Editing a nanobody against MxaD

The target is the MxaD protein of Haloactinopolyspora alba, or possibly one domain of it. The site combines a helix bearing acidic side chains with neighbouring loops and strands.

Target sequence: MPHAEATATIATDADTLWRVAGDFGSVGAWHPWLTSTSTDGAEPGARRTAIAADGSQQIEQLVHIDPANRYYRYTMESTPLPVADYVAEFRIDPIDGSSCVIRWTADFRATSGQEADAVDTVQSFLAAGVEELRQRHA

Starting nanobody: QVQLVESGGGLVQAGGSLRLSCVVSGSFFDFGTMGWYRQAPGKQRELVAAIRPSGRTKYVDSVKGRFTISKDNAKKTVYLQMNSLKPEDTADYFCNLKSLLTRGVEVWGQGTQVTVSS

Structure prediction before any mutation:
Amino acid sequence: MPHAEATATIATDADTLWRVAGDFGSVGAWHPWLTSTSTDGAEPGARRTAIAADGSQQIEQLVHIDPANRYYRYTMESTPLPVADYVAEFRIDPIDGSSCVIRWTADFRATSGQEADAVDTVQSFLAAGVEELRQRHA
Amino acid sequence: QVQLVESGGGLVQAGGSLRLSCVVSGSFFDFGTMGWYRQAPGKQRELVAAIRPSGRTKYVDSVKGRFTISKDNAKKTVYLQMNSLKPEDTADYFCNLKSLLTRGVEVWGQGTQVTVSS
Repeated sequence: MPHAEATATIATDADTLWRVAGDFGSVGAWHPWLTSTSTDGAEPGARRTAIAADGSQQIEQLVHIDPANRYYRYTMESTPLPVADYVAEFRIDPIDGSSCVIRWTADFRATSGQEADAVDTVQSFLAAGVEELRQRHA
Repeated sequence: QVQLVESGGGLVQAGGSLRLSCVVSGSFFDFGTMGWYRQAPGKQRELVAAIRPSGRTKYVDSVKGRFTISKDNAKKTVYLQMNSLKPEDTADYFCNLKSLLTRGVEVWGQGTQVTVSS
């Protein structure tokens, strides 16, 4: 099963980063490919709608959130990307009082014969977001 | 609205070098595949080189080892370094930006002419 992952060490403590990036509904406030995000809640079953700078829309559903361990998991309800059965996890793990590790993963199937391109696209999305958070705290 | 402006074309002797630049203004440079295409008189436009946001590149066989695509994200600029130029490289060269997120969303520049004399 195709897998994409982005990770980085962030020069801020895990709780500080979680307050910024752990909000399911605010990914559009920091991810550089997105112009906005809206959401209908913060609990499992809630949906977020993410709008990218080319006007495209992705609708994602929160399936699990654990603030104590600083991760959430979500699925893709609607997307223009050629993927299906998409499950992602966004996770922040502490290193020490001034740094943490972000790990953003996705597992999915490609719905076209171009699996390598689908993986590269998802990888690039995760990497762009993680790198933005790293740069903001560098 | 996205604009692509090419520069760096011109007349050059066979064996010489040129560097094309394409400056992008607008919204989806960060998640676009940047490409250089060329069109010789009477021929179809063909891909020359492309670079994805990941840095993954591809080239048409006839330019491998001679041409290099690169980008400068801070300047929103993509480059095509063309070395060991041949008369058959003579064409209009066009910059292209394609969205990774939405098939069919793309923008073209107006082109810059490269002429390679023997």

All structures and binding outcomes here come from prediction, not measurement. Residues are numbered sequentially along each chain, without an antibody scheme.

At the start, the binder's CDR1 and CDR3 loops meet target Trp33 and Asp54, while CDR2 faces target Asp117, Asp120 and Thr121 on the helix. Each mutant is made from, and compared with, the best design so far, called the template.

1. What does L100V do in CDR3? Its predicted effect is positive, and this mutant becomes the template. Binder Leu100 rests against target Thr121, whereas Val100 touches both Thr121 and Trp33. Binder Arg52 also gains packing against target Asp117. The shorter, branched side chain may fit better between loop and helix.

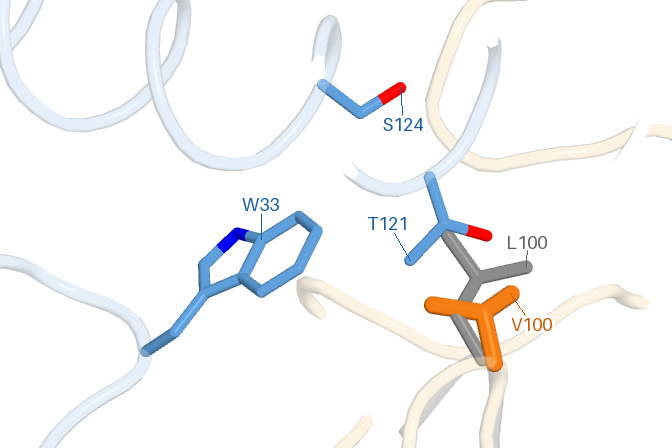
L100V beside target Trp33, Thr121 and Ser124, with the old side chain gray, the new one orange and target residues blue. These views use one predicted model apiece and draw its polar contacts as dashes; a bond that most other predictions lack is treated as absent in the text.

2. How does S27R/R56S/L101Q fare? By the model, it is far less likely to bind. In the template, binder Ser27 hydrogen-bonds to the backbone of target Ala53, Arg56 forms a salt bridge with target Asp117, and Leu101 lies against target Trp33 and Leu81. The mutant cannot be placed reliably, so lost charge pairing and hydrophobic contact are only possible causes.

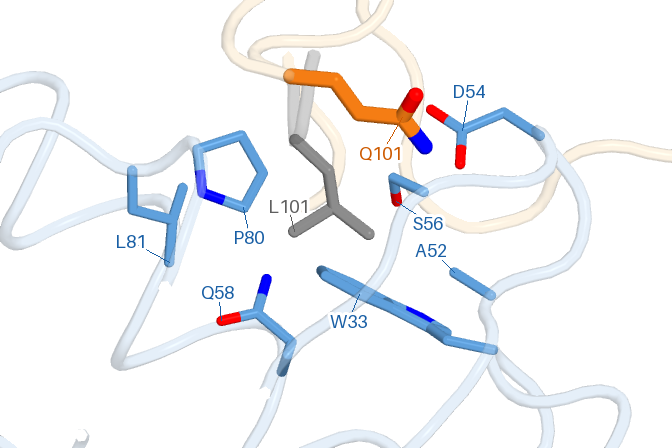
L101Q overlaid on the template's pose, near target Trp33, Pro80 and Leu81.

3. What about V100F/L101K/V105T, all in CDR3? The predicted effect is strongly negative, and no dependable arrangement emerges. Binder Val100 and Leu101 both touch target Trp33 in the template, while Val105 only grazes target Asp54. Added bulk and charge may suit the tryptophan's surroundings poorly.

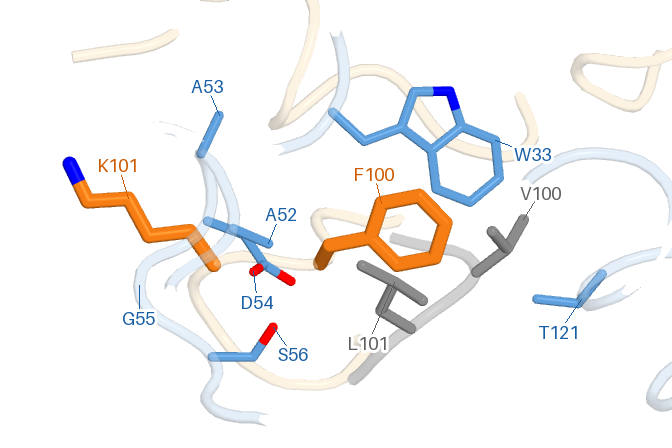
V100F/L101K overlaid on the template's pose, near target Trp33, Asp54 and Thr121.

4. Does F31I/S54Q/T102V help or hurt? The model makes binding much less likely. Binder Ile31 keeps the phenylalanine's contacts with target Trp33, Ala53 and Asp54 but misses Ala52. Binder Gln54 trades a hydrogen bond to target Asp120 for contact with Ser124 and Ala127. Binder Val102 touches target Ser56 and Pro80 but lacks threonine's hydrogen bonds to Asp54 and Ser56. Binder Ser27 also leaves target Ala53. Lost hydrogen bonds may outweigh the gains, which include one from the binder's Asp30 backbone to target Trp33.

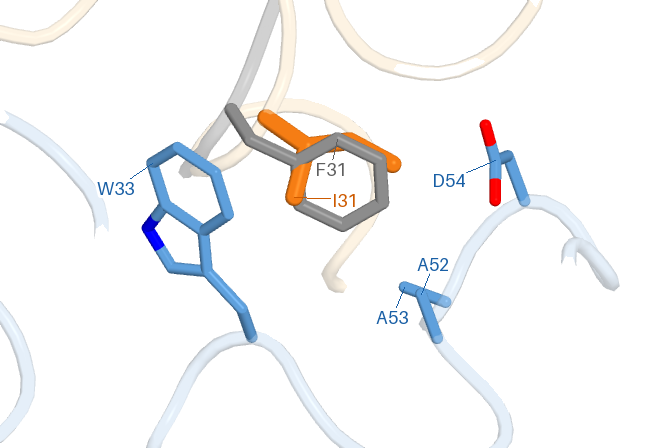
F31I with target Trp33, Ala52, Ala53 and Asp54.

5. What happens with F31P alone? The predicted effect is sharply negative, leaving the binder's placement uncertain. Binder Phe31 spans target Trp33 and the stretch from Ala52 to Asp54. Proline has less reach and restricts the backbone, which could distort CDR1.

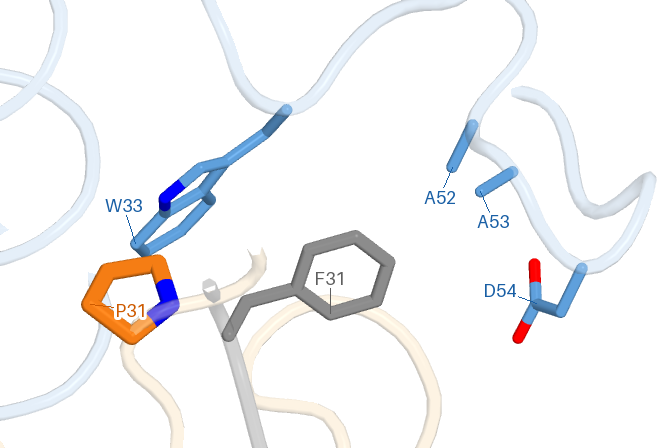
F31P beside target Trp33 and Ala52 through Asp54.

6. And F31H? The predicted effect is about neutral, so the template stays. Binder His31 loses target Ala52 but still touches Trp33, Ala53 and Asp54, and hydrogen-bonds to the backbone of the last two. Binder Asp30 and Ser99 gain contacts, while Ser27 loses some packing. New polar contacts plausibly offset the smaller ring.

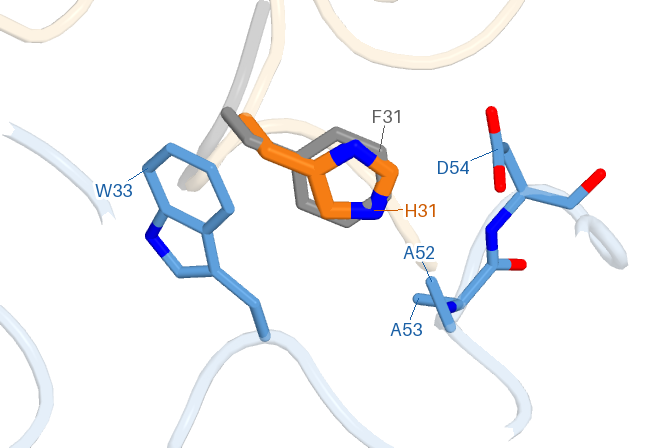
F31H among target Trp33, Ala52, Ala53 and Asp54.

7. Where does F31E/R52G/L101Y lead? Binding becomes far less likely in the model, with no trustworthy structure. The template's Arg52 forms a salt bridge with target Asp120 and hydrogen-bonds to Thr121 and the Asp117 backbone, and glycine has no side chain to do this. Binder Glu31 might also repel target Asp54, but the edits' effects cannot be separated.

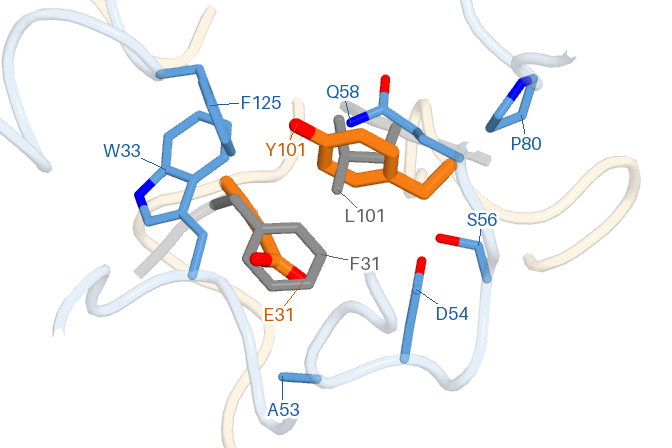
F31E/L101Y near target Trp33, Ala53, Asp54 and Pro80.

8. How does F31W compare with the template? Its predicted effect is strongly negative. Binder Trp31 still meets target Trp33, Ala53 and Asp54 but loses Ala52, and binder Ser27 and Phe28 both let go of target Ala53. The larger ring may push CDR1 out of position.

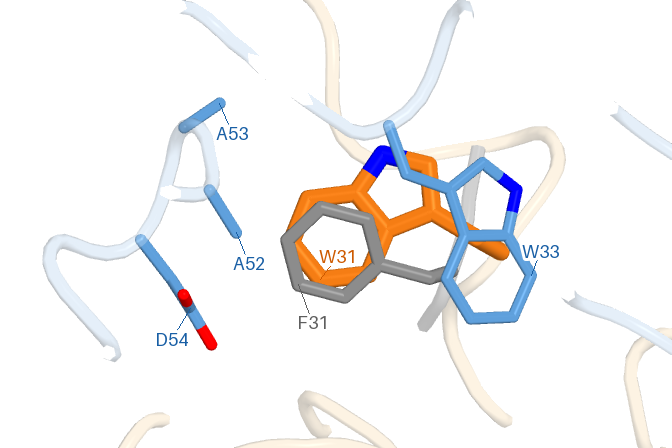
F31W beside target Trp33 and Ala52 through Asp54.

9. What follows from F28Y/R52L/R56K? This mutant is much less likely to bind, by the model, and its orientation is unresolved. Binder Tyr28 stays aromatic and Lys56 stays positive, but Leu52 cannot reproduce arginine's polar bonds to the target helix. That loss is a plausible cause, though it is not isolated here.

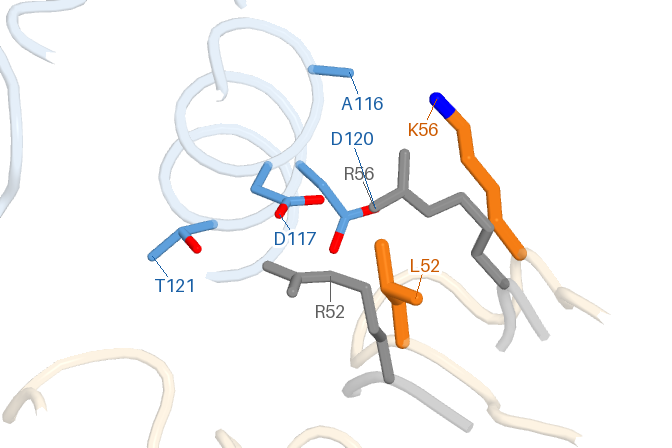
R52L/R56K with target Ala116, Asp117, Asp120 and Thr121.

10. Which way does F31R move the prediction? The effect is heavily negative, and no reliable complex results. Although target Asp54 offers an opposite charge nearby, the template's Phe31 also covers target Trp33, Ala52 and Ala53. A long, charged side chain probably suits that surface poorly.

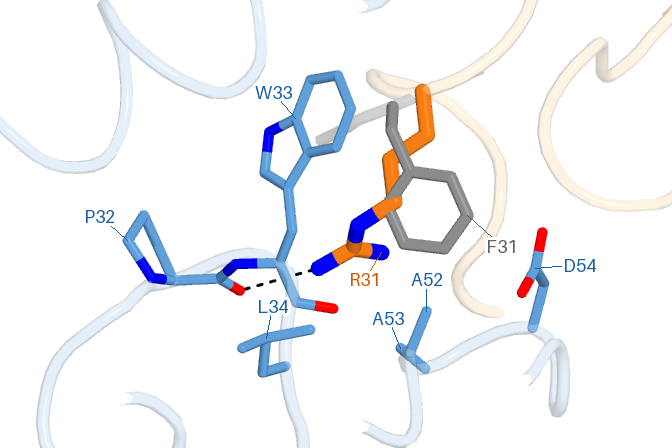
F31R near target Pro32, Trp33, Ala53 and Asp54.

11. What does F28W/D30L/S54Y bring? The predicted effect is negative. Binder Trp28 retains contact with target Ala53 and Asp54, and Leu30, like the aspartate before it, only brushes target Pro32 and Trp33. Binder Tyr54 lies against target Gln123, Ser124 and Ala127, giving up serine's hydrogen bond to Asp120. Binder Ser27 and Phe31 also lose target Ala53 and Ala52, respectively. The added helix contact apparently fails to repay these losses.

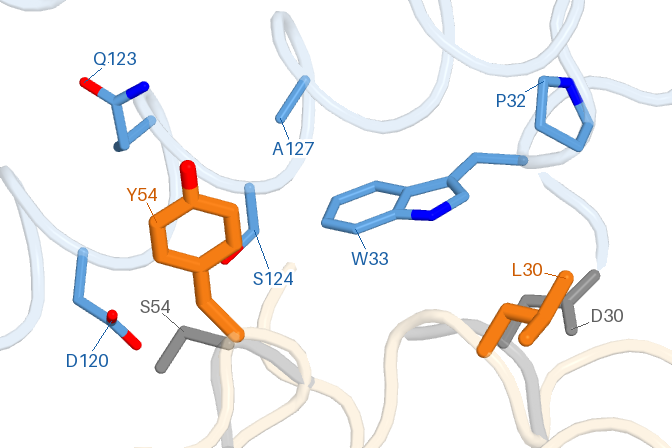
D30L/S54Y with target Pro32, Trp33, Asp120 and Ser124.

12. How does F28R/F31T/S54Q turn out? The model finds it far less likely to bind and cannot settle its position. The edits remove the CDR1 rings that rest on target Ala53 and Asp54, along with the serine bonded to target Asp120. Any of these losses could contribute.

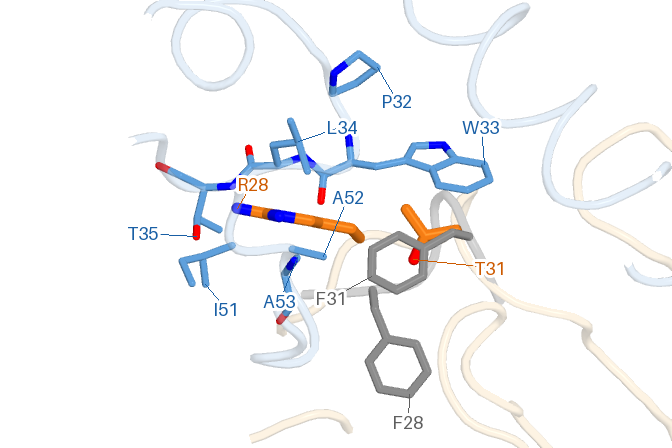
F28R/F31T overlaid on the template's pose, near target Trp33, Ala52 and Ala53.

13. What is the effect of F31L/T33P/V100L? It is predicted to be strongly negative, with no dependable contacts to inspect. Binder Leu100 reverses the earlier favorable edit, and Leu31 alters another contact with target Trp33. Binder Thr33 has no steady target partner, but proline there could reshape CDR1.

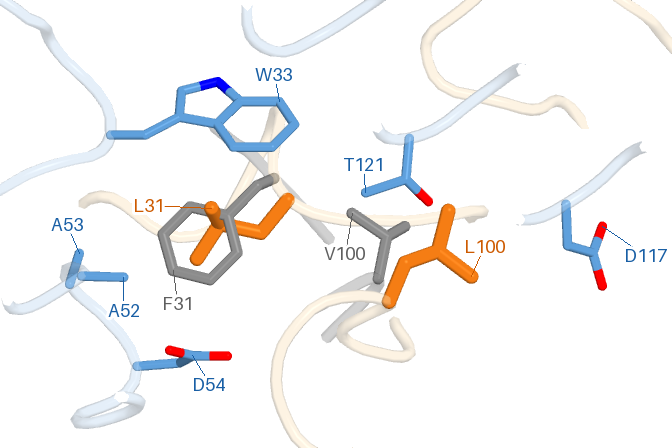
F31L/V100L near target Trp33, Ala53, Asp54 and Thr121.

14. What does R52E do by itself? Predicted binding becomes far less likely, and the binder has no clear placement. The edit removes arginine's salt bridge and hydrogen bonds and would put a negative charge beside target Asp117 and Asp120. Lost bonding and repulsion are likely causes, consistent with the poor results of mutants carrying Gly52 or Leu52.

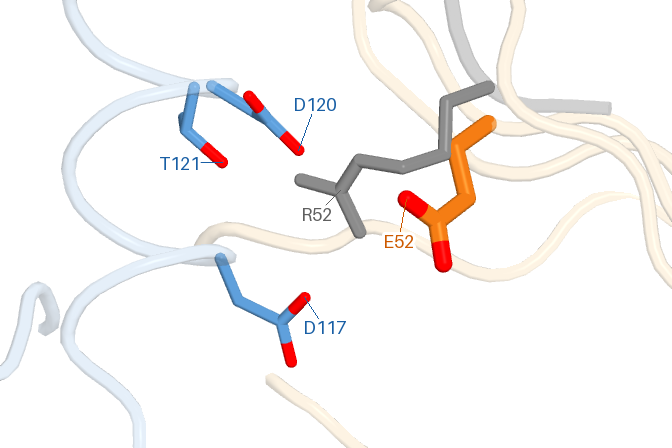
R52E with target Asp117, Asp120 and Thr121.

15. How does F28M/F31I/T102R fare? By the model, it is more likely to bind, and it becomes the template. Binder Met28 keeps target Ala53 and Asp54, while Ile31 touches both and target Trp33. Binder Arg102 hydrogen-bonds to the backbone of target Asp54 and leans on Ser56, replacing threonine's hydrogen bonds. Binder Ser99 gains packing against target Asp54, although binder positions 27, 31 and 101 lose target Ala53, Ala52 and Leu81, respectively. Ile31 also appears in the unfavorable fourth mutant, so the accompanying edits seem to matter, and none earns sole credit.

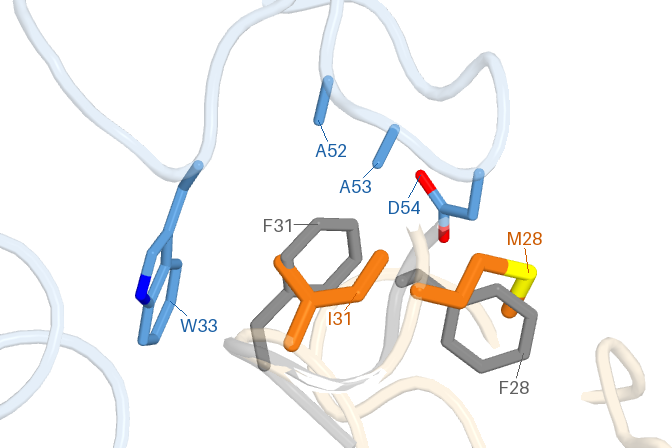
F28M/F31I beside target Trp33 and Ala52 through Asp54.

16. What comes of K98E/S99V/V100L? The predicted effect is strongly negative, and the complex is too uncertain to read. Binder Val99 lacks the hydroxyl with which serine can bond to target Asp54, and Leu100 again replaces the favored valine. Binder Lys98 makes no consistent target contact, but reversing its charge may be costly near an acidic site.

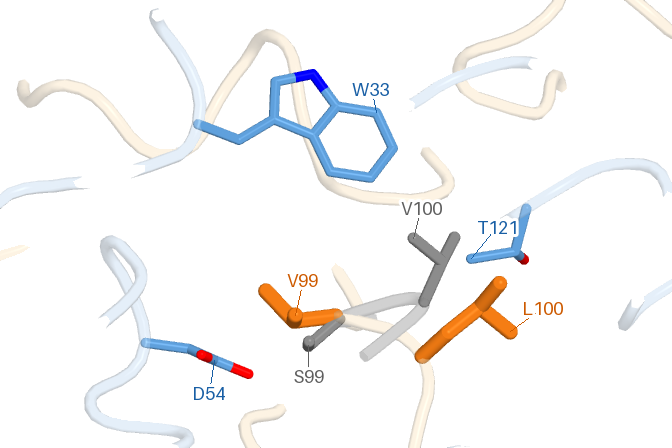
S99V/V100L overlaid on the template's pose, near target Trp33, Asp54 and Thr121.

17. Does I31M/P53V/R102H help or hurt? The model rates it less likely to bind. Binder Met31 adds contact with target Ala52, Val53 keeps target Trp33 and adds Ser124, and binder Leu101 regains target Leu81. However, binder His102 only skims the target, losing the bond to Asp54, and binder Arg52 loses its hold on target Asp117. Extra packing seems not to compensate for the missing hydrogen bonds.

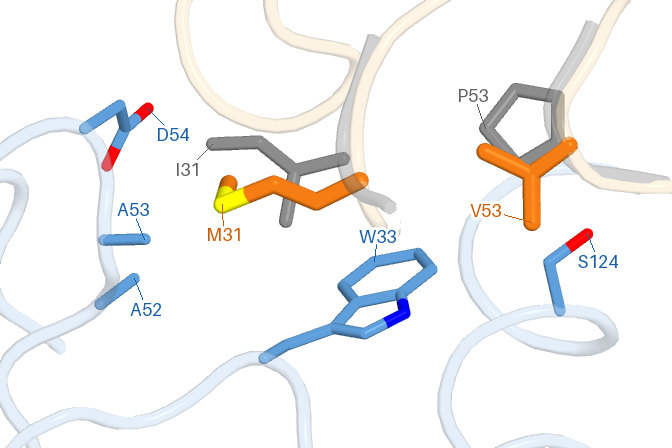
I31M/P53V with target Trp33, Ala52, Asp54 and Ser124.

The best design is mutant 15, which carries F28M/F31I/V100 together with T102R, the valine being inherited from L100V. Its modelled interface is confident, and it is predicted to be far more likely to bind than the starting nanobody.

Final sequence: QVQLVESGGGLVQAGGSLRLSCVVSGSMFDIGTMGWYRQAPGKQRELVAAIRPSGRTKYVDSVKGRFTISKDNAKKTVYLQMNSLKPEDTADYFCNLKSVLRRGVEVWGQGTQVTVSS

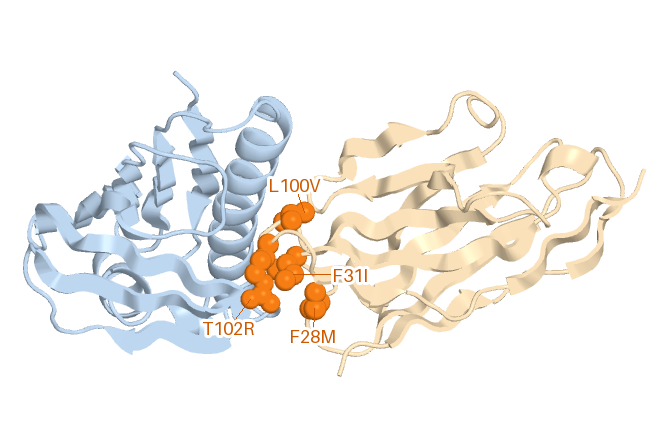
The final complex, with the target pale blue, the binder pale orange and side chains that differ from the start as orange spheres.

Against the target helix, the predictions favor positive charge and hydrogen bonding. Binder Arg52, paired with target Asp120, has the clearest support. Binder Arg56 pairs with target Asp117, and the small binder Ser54 bonds to target Asp120, though both are edited only in combinations.

Around target Trp33, they favor moderately sized, uncharged side chains: binder Val100, Leu101 and, at position 31, phenylalanine, histidine or, with suitable companions, isoleucine. Around target Asp54, the favored design has hydrophobic packing from binder Met28 and hydrogen bonds from binder Ser99 and Arg102.

The predictions argue against an acid at binder position 52, against proline, tryptophan or arginine at 31, and against trading established hydrogen bonds for extra packing.